# Fitting a helical minibinder to an NTF2-family protein

How can a helical binder cover a β-sheet on which leucines lie among arginines, aspartates and small polar side chains? Nonpolar surface benefits from burial, while polar groups need partners to replace the water they lose. This is the problem that a nuclear transport factor 2 family protein from a Chloroflexota bacterium poses for a 78-residue minibinder.

Target sequence: MAPLEIDPPTAARAFADAYFNLLRRGADGSLVLSRDHWRLEEATRDTFRFSAREEDAPDLEVRLDDVERLVWDRLPRQQVRSQIRFVLVSGDLWTFSGAVDESALPDRAVAP

Starting binder: SMEEDLESLRDEQGMVAMFFKEAGAAGDERVLKSLRKVAKQLKDIADELLAKYAGSAEAVRLVKEYNAEFNADTKPYL

All structures and binding outcomes here are computed, not measured. Mutations are always in the binder, and each trial is compared with the working design, the best so far.

## Trial 1

If F19V/R30Q/E48K is made, does predicted binding suffer? Yes, severely, and the starting design stays.

On helix 1, Phe19 covers the target's Leu23, Arg25, Leu31, Leu93 and Thr95, a patch that valine hardly reaches. On helix 2, Gln30 loses the hydrogen bond to target Asp28's backbone, and Lys48 loses the salt bridge to target Arg35. Any of these losses could contribute.

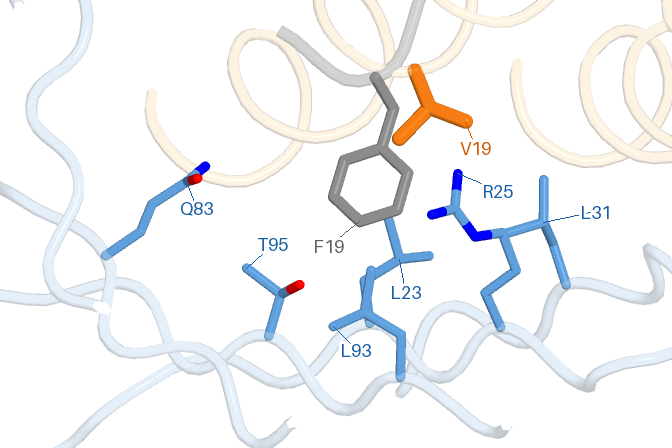
F19V near target Leu23, Leu31 and Thr95, with the old side chain gray, the new one orange and target residues blue. Dashes in these pictures mark polar contacts in a single prediction; the text goes by what most predictions agree on, which may be fewer bonds.

## Trial 2

Is complex formation favored or disfavored by R30F/I45T/E69K? It is strongly disfavored in the prediction, so the set is dropped.

The original residues meet target Asp28, Arg35 and Arg77, respectively. Lysine might repel that last arginine, but the variant cannot be placed reliably, so contacts offer no explanation.

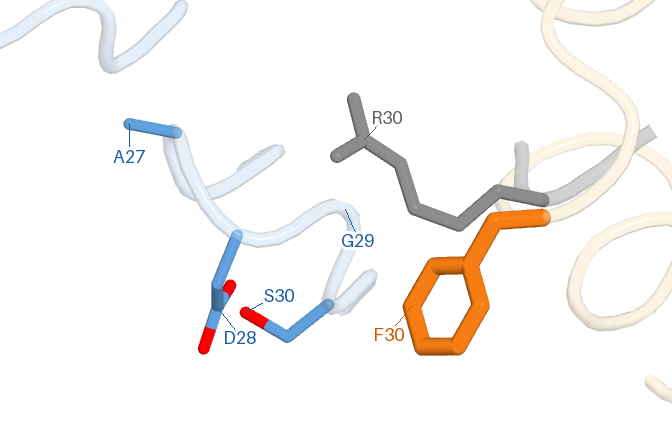
R30F near target Ala27, Asp28 and Gly29.

## Trial 3

Does D47N give the target a stronger partner? No, the prediction is an equivalent one, and the starting design stays.

Neither side chain at this helix 2 position holds a target contact, which may explain why its charge matters little.

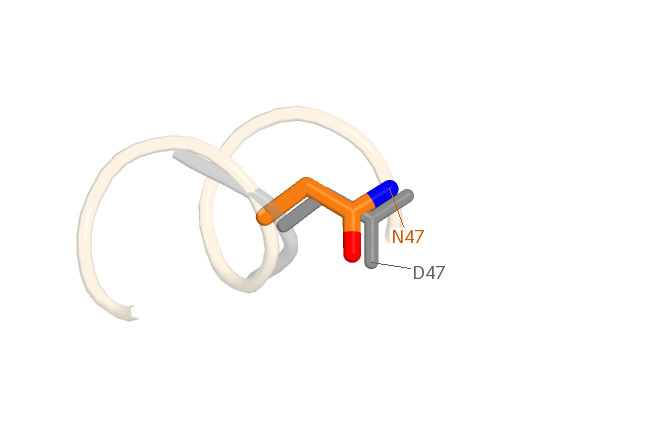
D47N, with no target residue close enough to draw.

## Trial 4

Does G14N reduce predicted binding? No, it increases it, and Asn14 joins the working design.

Glycine on helix 1 only grazes the target's loop residues Leu75 and Pro76. Asparagine rests against both and hydrogen-bonds to that loop's Pro76 backbone and Gln78, while binder Asp11 also bonds to Gln78. Fuller engagement of the loop plausibly explains the gain.

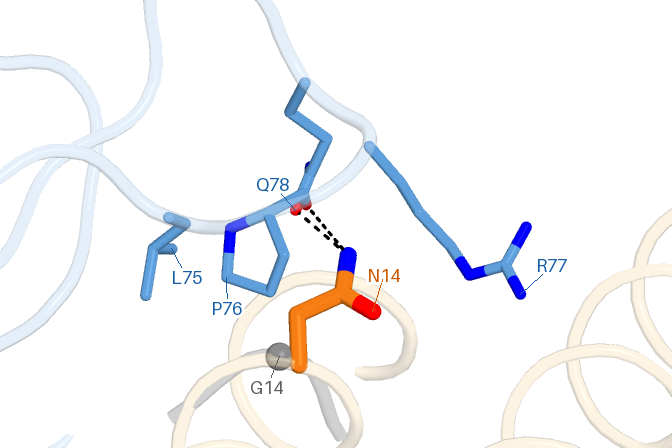
G14N beside target Leu75, Pro76 and Gln78.

## Trial 5

Does D11Y/I45Q retain less affinity than the working design? Yes, far less is predicted, and the pair is rejected.

Asp11, on helix 1, pairs with target Arg81, whereas binder Ile45 now only brushes the target. Trading that carboxylate for a bulky ring is a plausible cost, though no dependable bound structure emerges to confirm it.

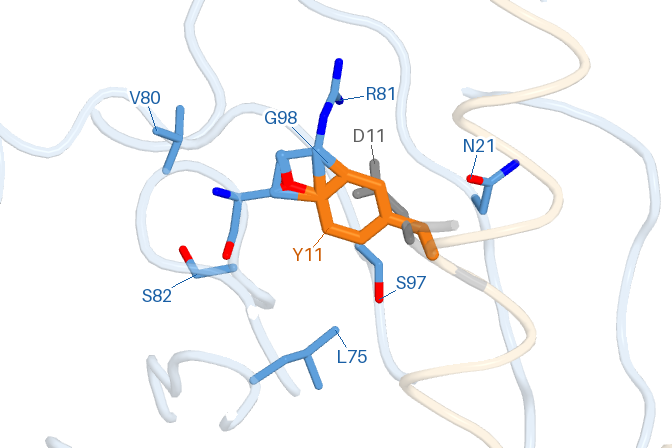
D11Y near target Leu75, Arg81 and Ser97.

## Trial 6

Would binding suffer with V31A/S34A/D73E? Yes, a large loss is predicted, so nothing carries forward.

Ala31 gives up valine's packing on target Arg25 and Gly29. Ala34 still touches target Leu31 but loses the hydrogen bond to its backbone. Binder Glu73 preserves the salt bridge to target Arg77, so the trimmed helix 2 is the likelier cause.

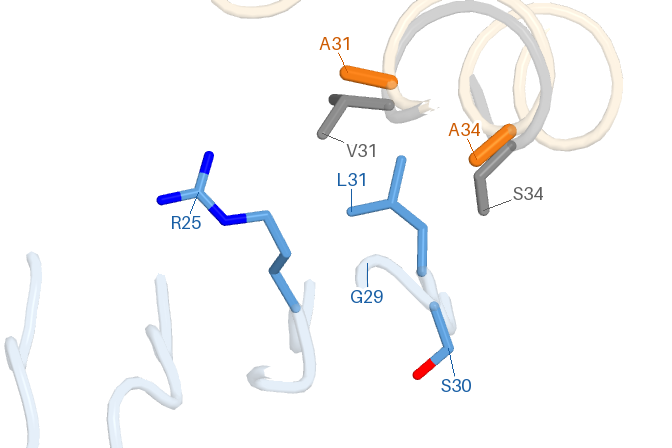
V31A and S34A near target Arg25, Gly29 and Leu31.

## Trial 7

Does R10E/M15I favor or disfavor complex formation? The modelled complex is heavily disfavored, and the working design stands.

On helix 1, Met15 spans target Leu23, Thr95 and Ser97; shorter, branched isoleucine keeps only the leucine. Glu10 largely withdraws from target Gln78, and binder Ser8 loses its bonds to target Asn21. New salt bridges elsewhere apparently cannot compensate.

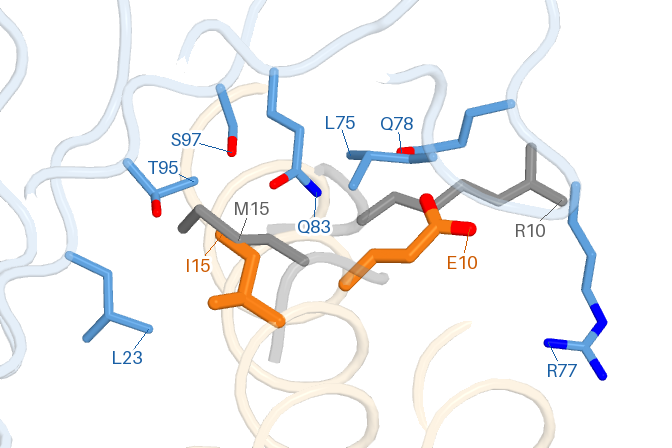
R10E and M15I near target Leu23, Gln78, Thr95 and Ser97.

## Trial 8

Can N14D/E69R make the binder a stronger partner? No, it is predicted to be much weaker and is discarded.

Lacking asparagine's amide donor, Asp14 loses the bond to target Pro76's backbone. Arg69, on helix 3, brings positive charge beside target Arg77. Either mismatch could hurt.

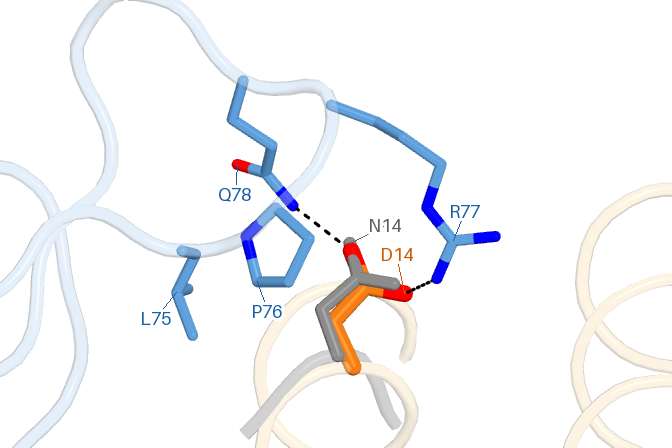
N14D beside target Leu75, Pro76 and Gln78.

## Trial 9

Is binding reduced by E12K/F19H? No, predicted binding rises, and both mutations enter the working design.

Lys12, on helix 1, keeps glutamate's packing on target Asn21 and Leu33 and adds a hydrogen bond to that asparagine. His19 retains target Leu23 and Thr95 but releases Leu31 and Leu93. A polar ring may suit this partly polar patch, although neither mutation can be credited alone.

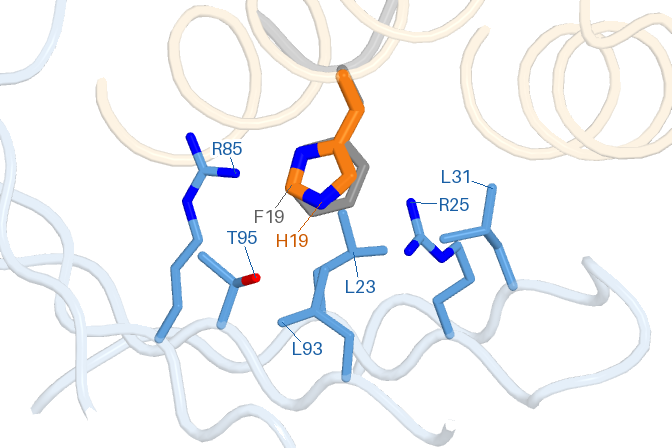
F19H near target Leu23, Leu93 and Thr95.

## Trial 10

Is the D11Q/K12F variant left with less affinity? Yes, its computed affinity falls sharply, and it is set aside.

Gln11 hydrogen-bonds to target Asn21, Arg81 and Ser97 but forfeits the salt bridge. Phe12 reaches target Arg35 while losing lysine's hydrogen bond, and binder Gln41 leaves target Leu33. The new contacts seem a poor exchange.

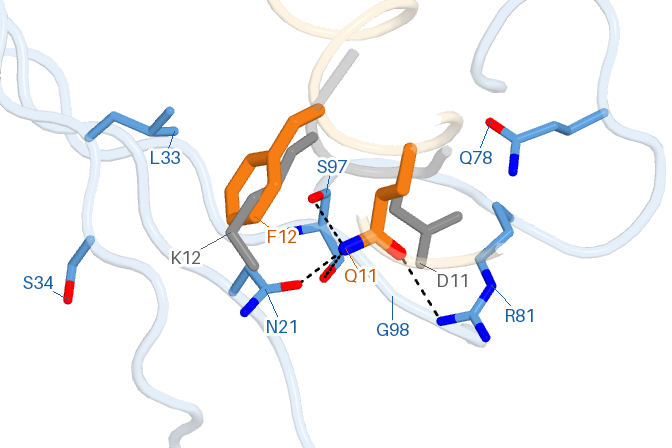
D11Q and K12F near target Asn21, Leu33 and Arg81.

## Trial 11

If N14M is introduced, does binding suffer? No, it is expected to hold steady, and Asn14 stays.

Methionine lies against target Leu75, Pro76 and Gln78 without asparagine's hydrogen bonds. Those bonds therefore look replaceable.

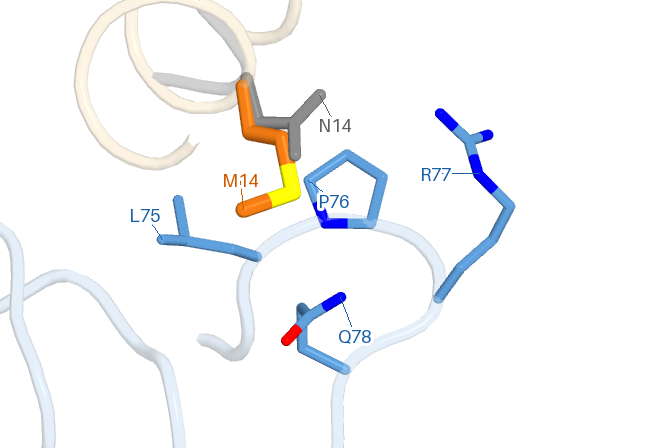
N14M beside target Leu75, Pro76 and Gln78.

## Trial 12

Is association favored or disfavored by S8T/K12Y? The prediction disfavors it, so neither mutation is kept.

Thr8, on helix 1, keeps the hydrogen bond to target His37 but loses that to Asn21. Tyr12 bonds to the target backbone at Leu22 and Ser34, yet binder Gln41 again leaves target Leu33. A large ring here may disturb helix 2.

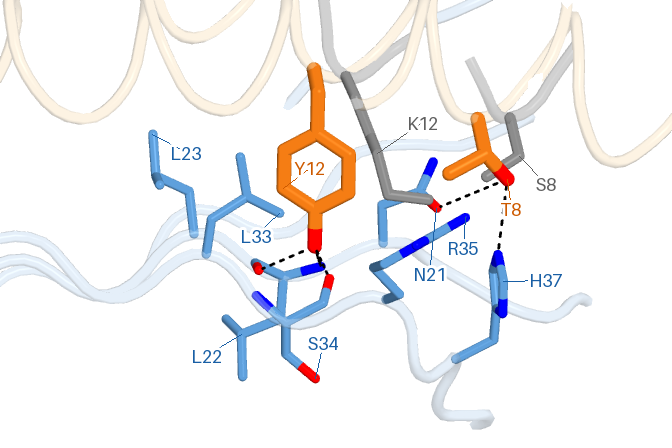
S8T and K12Y near target Asn21, Leu33 and His37.

## Trial 13

Does the target gain a stronger partner from N14G/K75R? No, the two are predicted to be comparable, and the working design is unchanged.

Glycine surrenders asparagine's bonds to target Pro76 and Gln78, while position 75 on helix 3 makes no lasting contact either way. The contacts do not explain why reversing trial 4 costs so little; the changed background or K75R may matter.

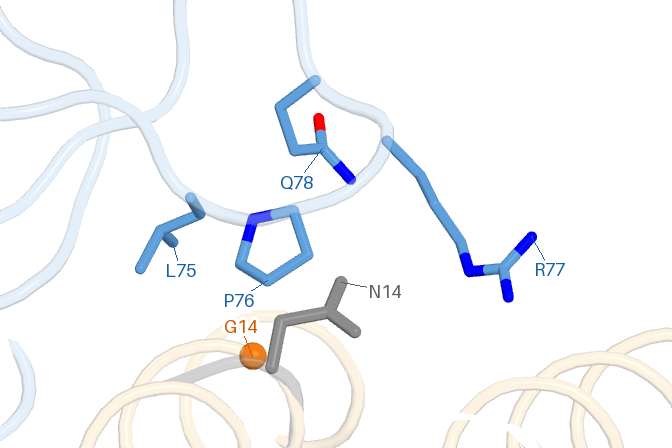
N14G beside target Leu75, Pro76 and Gln78.

## Trial 14

Does M15F reduce binding? Yes, predicted binding drops steeply, so Met15 stays.

Phenylalanine keeps methionine's partners and adds target Asn21 and Leu22. However, binder Arg10 and Asp11 lose their packing on target Gln78 and Leu75, respectively. The rigid ring may shift helix 1 where flexible methionine adapts.

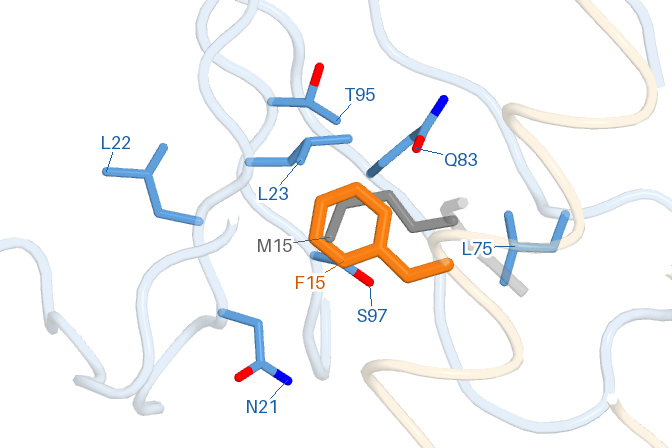
M15F near target Asn21, Leu23, Thr95 and Ser97.

## Trial 15

Does E7Q/M18I/L50I retain less affinity than the working design? No, it is predicted to hold more, and all three carry forward.

On helix 1, Gln7 exchanges a salt bridge with target Arg81 for a hydrogen bond to target Gln78. Ile18 keeps target Leu75 but releases Pro76 and Gln83, and position 50 stays outside the interface. Binder Asn14 also loses its hydrogen bonds, so the contacts do not readily explain the gain.

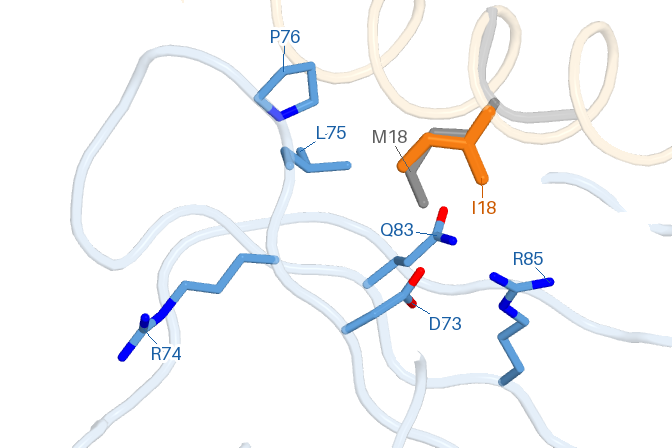
M18I near target Leu75, Pro76 and Gln83.

## Trial 16

Would D11E/E48K/E69R make binding suffer? Yes, the modelled loss is large, and the set is rejected.

Glu11 still pairs with target Arg81, but binder Gln7 loses its contacts. Lys48 abandons target Arg35, and Arg69 leaves target Arg77. Reversing charges that face arginines probably contributes.

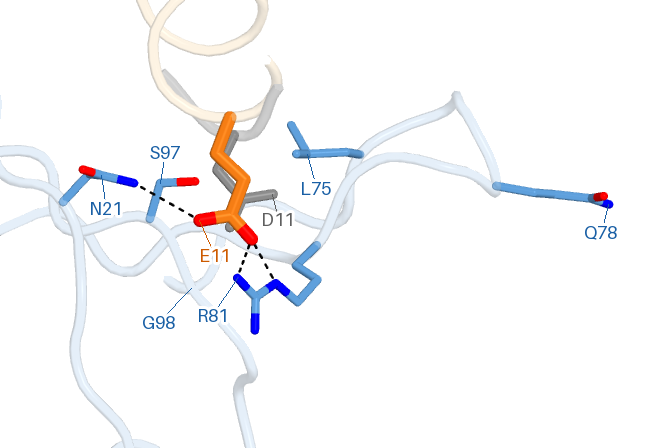
D11E near target Asn21, Gln78 and Arg81.

## Trial 17

Is the complex favored or disfavored by K12H/D73W? It is computed to be strongly disfavored, and the working design stands.

His12 trades a hydrogen bond to target Asn21 for one to target Ser34's backbone. Trp73, on helix 3, loses the salt bridge to target Arg77. Binder Ile18 and His19 also lose contacts, so the cost may be shared.

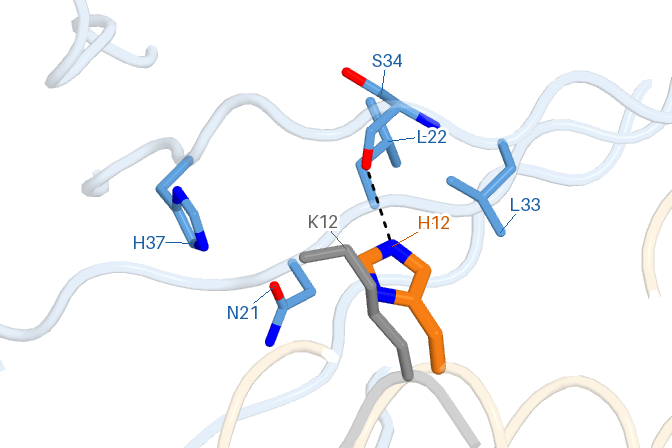
K12H near target Asn21, Leu33 and Ser34.

## Trial 18

Does D11E/S34A/E69D offer the target a stronger partner? No, a weaker one is predicted, and it is not adopted.

Glu11 keeps its salt bridge to target Arg81, and Asp69 gains one to target Arg77. Ala34 again loses the bond to target Leu31's backbone. That loss, or the longer acid at position 11, may outweigh the gains.

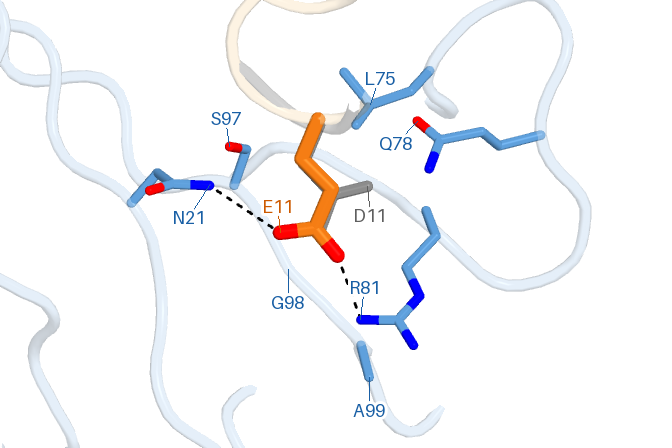
D11E near target Asn21, Leu75 and Arg81.

## Trial 19

Does E65Q reduce binding? No, predicted binding holds, and Glu65 stays.

This helix 3 position has no persistent target contact as either acid or amide, consistent with the neutral result.

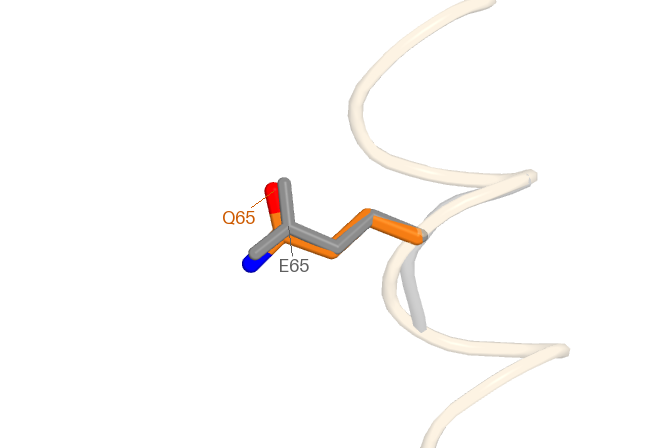
E65Q, with no target residue near enough to show.

## What this target wants

The best design carries E7Q/E12K/G14N/M18I/F19H/L50I. Its interface is confidently modelled, and it is predicted to bind far better than the start.

Final binder: SMEEDLQSLRDKQNMVAIHFKEAGAAGDERVLKSLRKVAKQLKDIADELIAKYAGSAEAVRLVKEYNAEFNADTKPYL

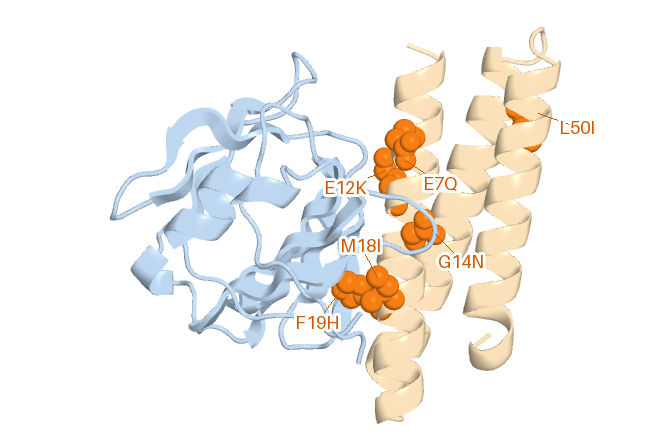
The final complex, with the target pale blue, the binder pale orange and side chains changed from the start as orange spheres.

Along helix 1, the predictions favor flexible Met15 and a ring such as His19 over target Leu23 and Thr95, Ser8 and Lys12 bonding to target Asn21, and a short acid, Asp11, against target Arg81. Binder Gln7 and Ile18 meet target Gln78 and Leu75. Position 14 benefits from asparagine initially but later tolerates other neutral residues.

On helix 2, they favor Val31 against target Arg25, with Arg30, Ser34 and Gln41 hydrogen-bonding to the target backbone. They also favor acids facing the target's loop arginines: binder Glu48 toward Arg35, and binder Glu69 and Asp73 toward Arg77.

The clearest thing to avoid is phenylalanine at position 15, which is tested alone. Variants with aromatic residues at 12, replacements for Asp11, trimmed side chains at 19, 31 or 34, or positive charges at 48 or 69 are also predicted to bind less well, though that evidence comes entirely from combined mutations.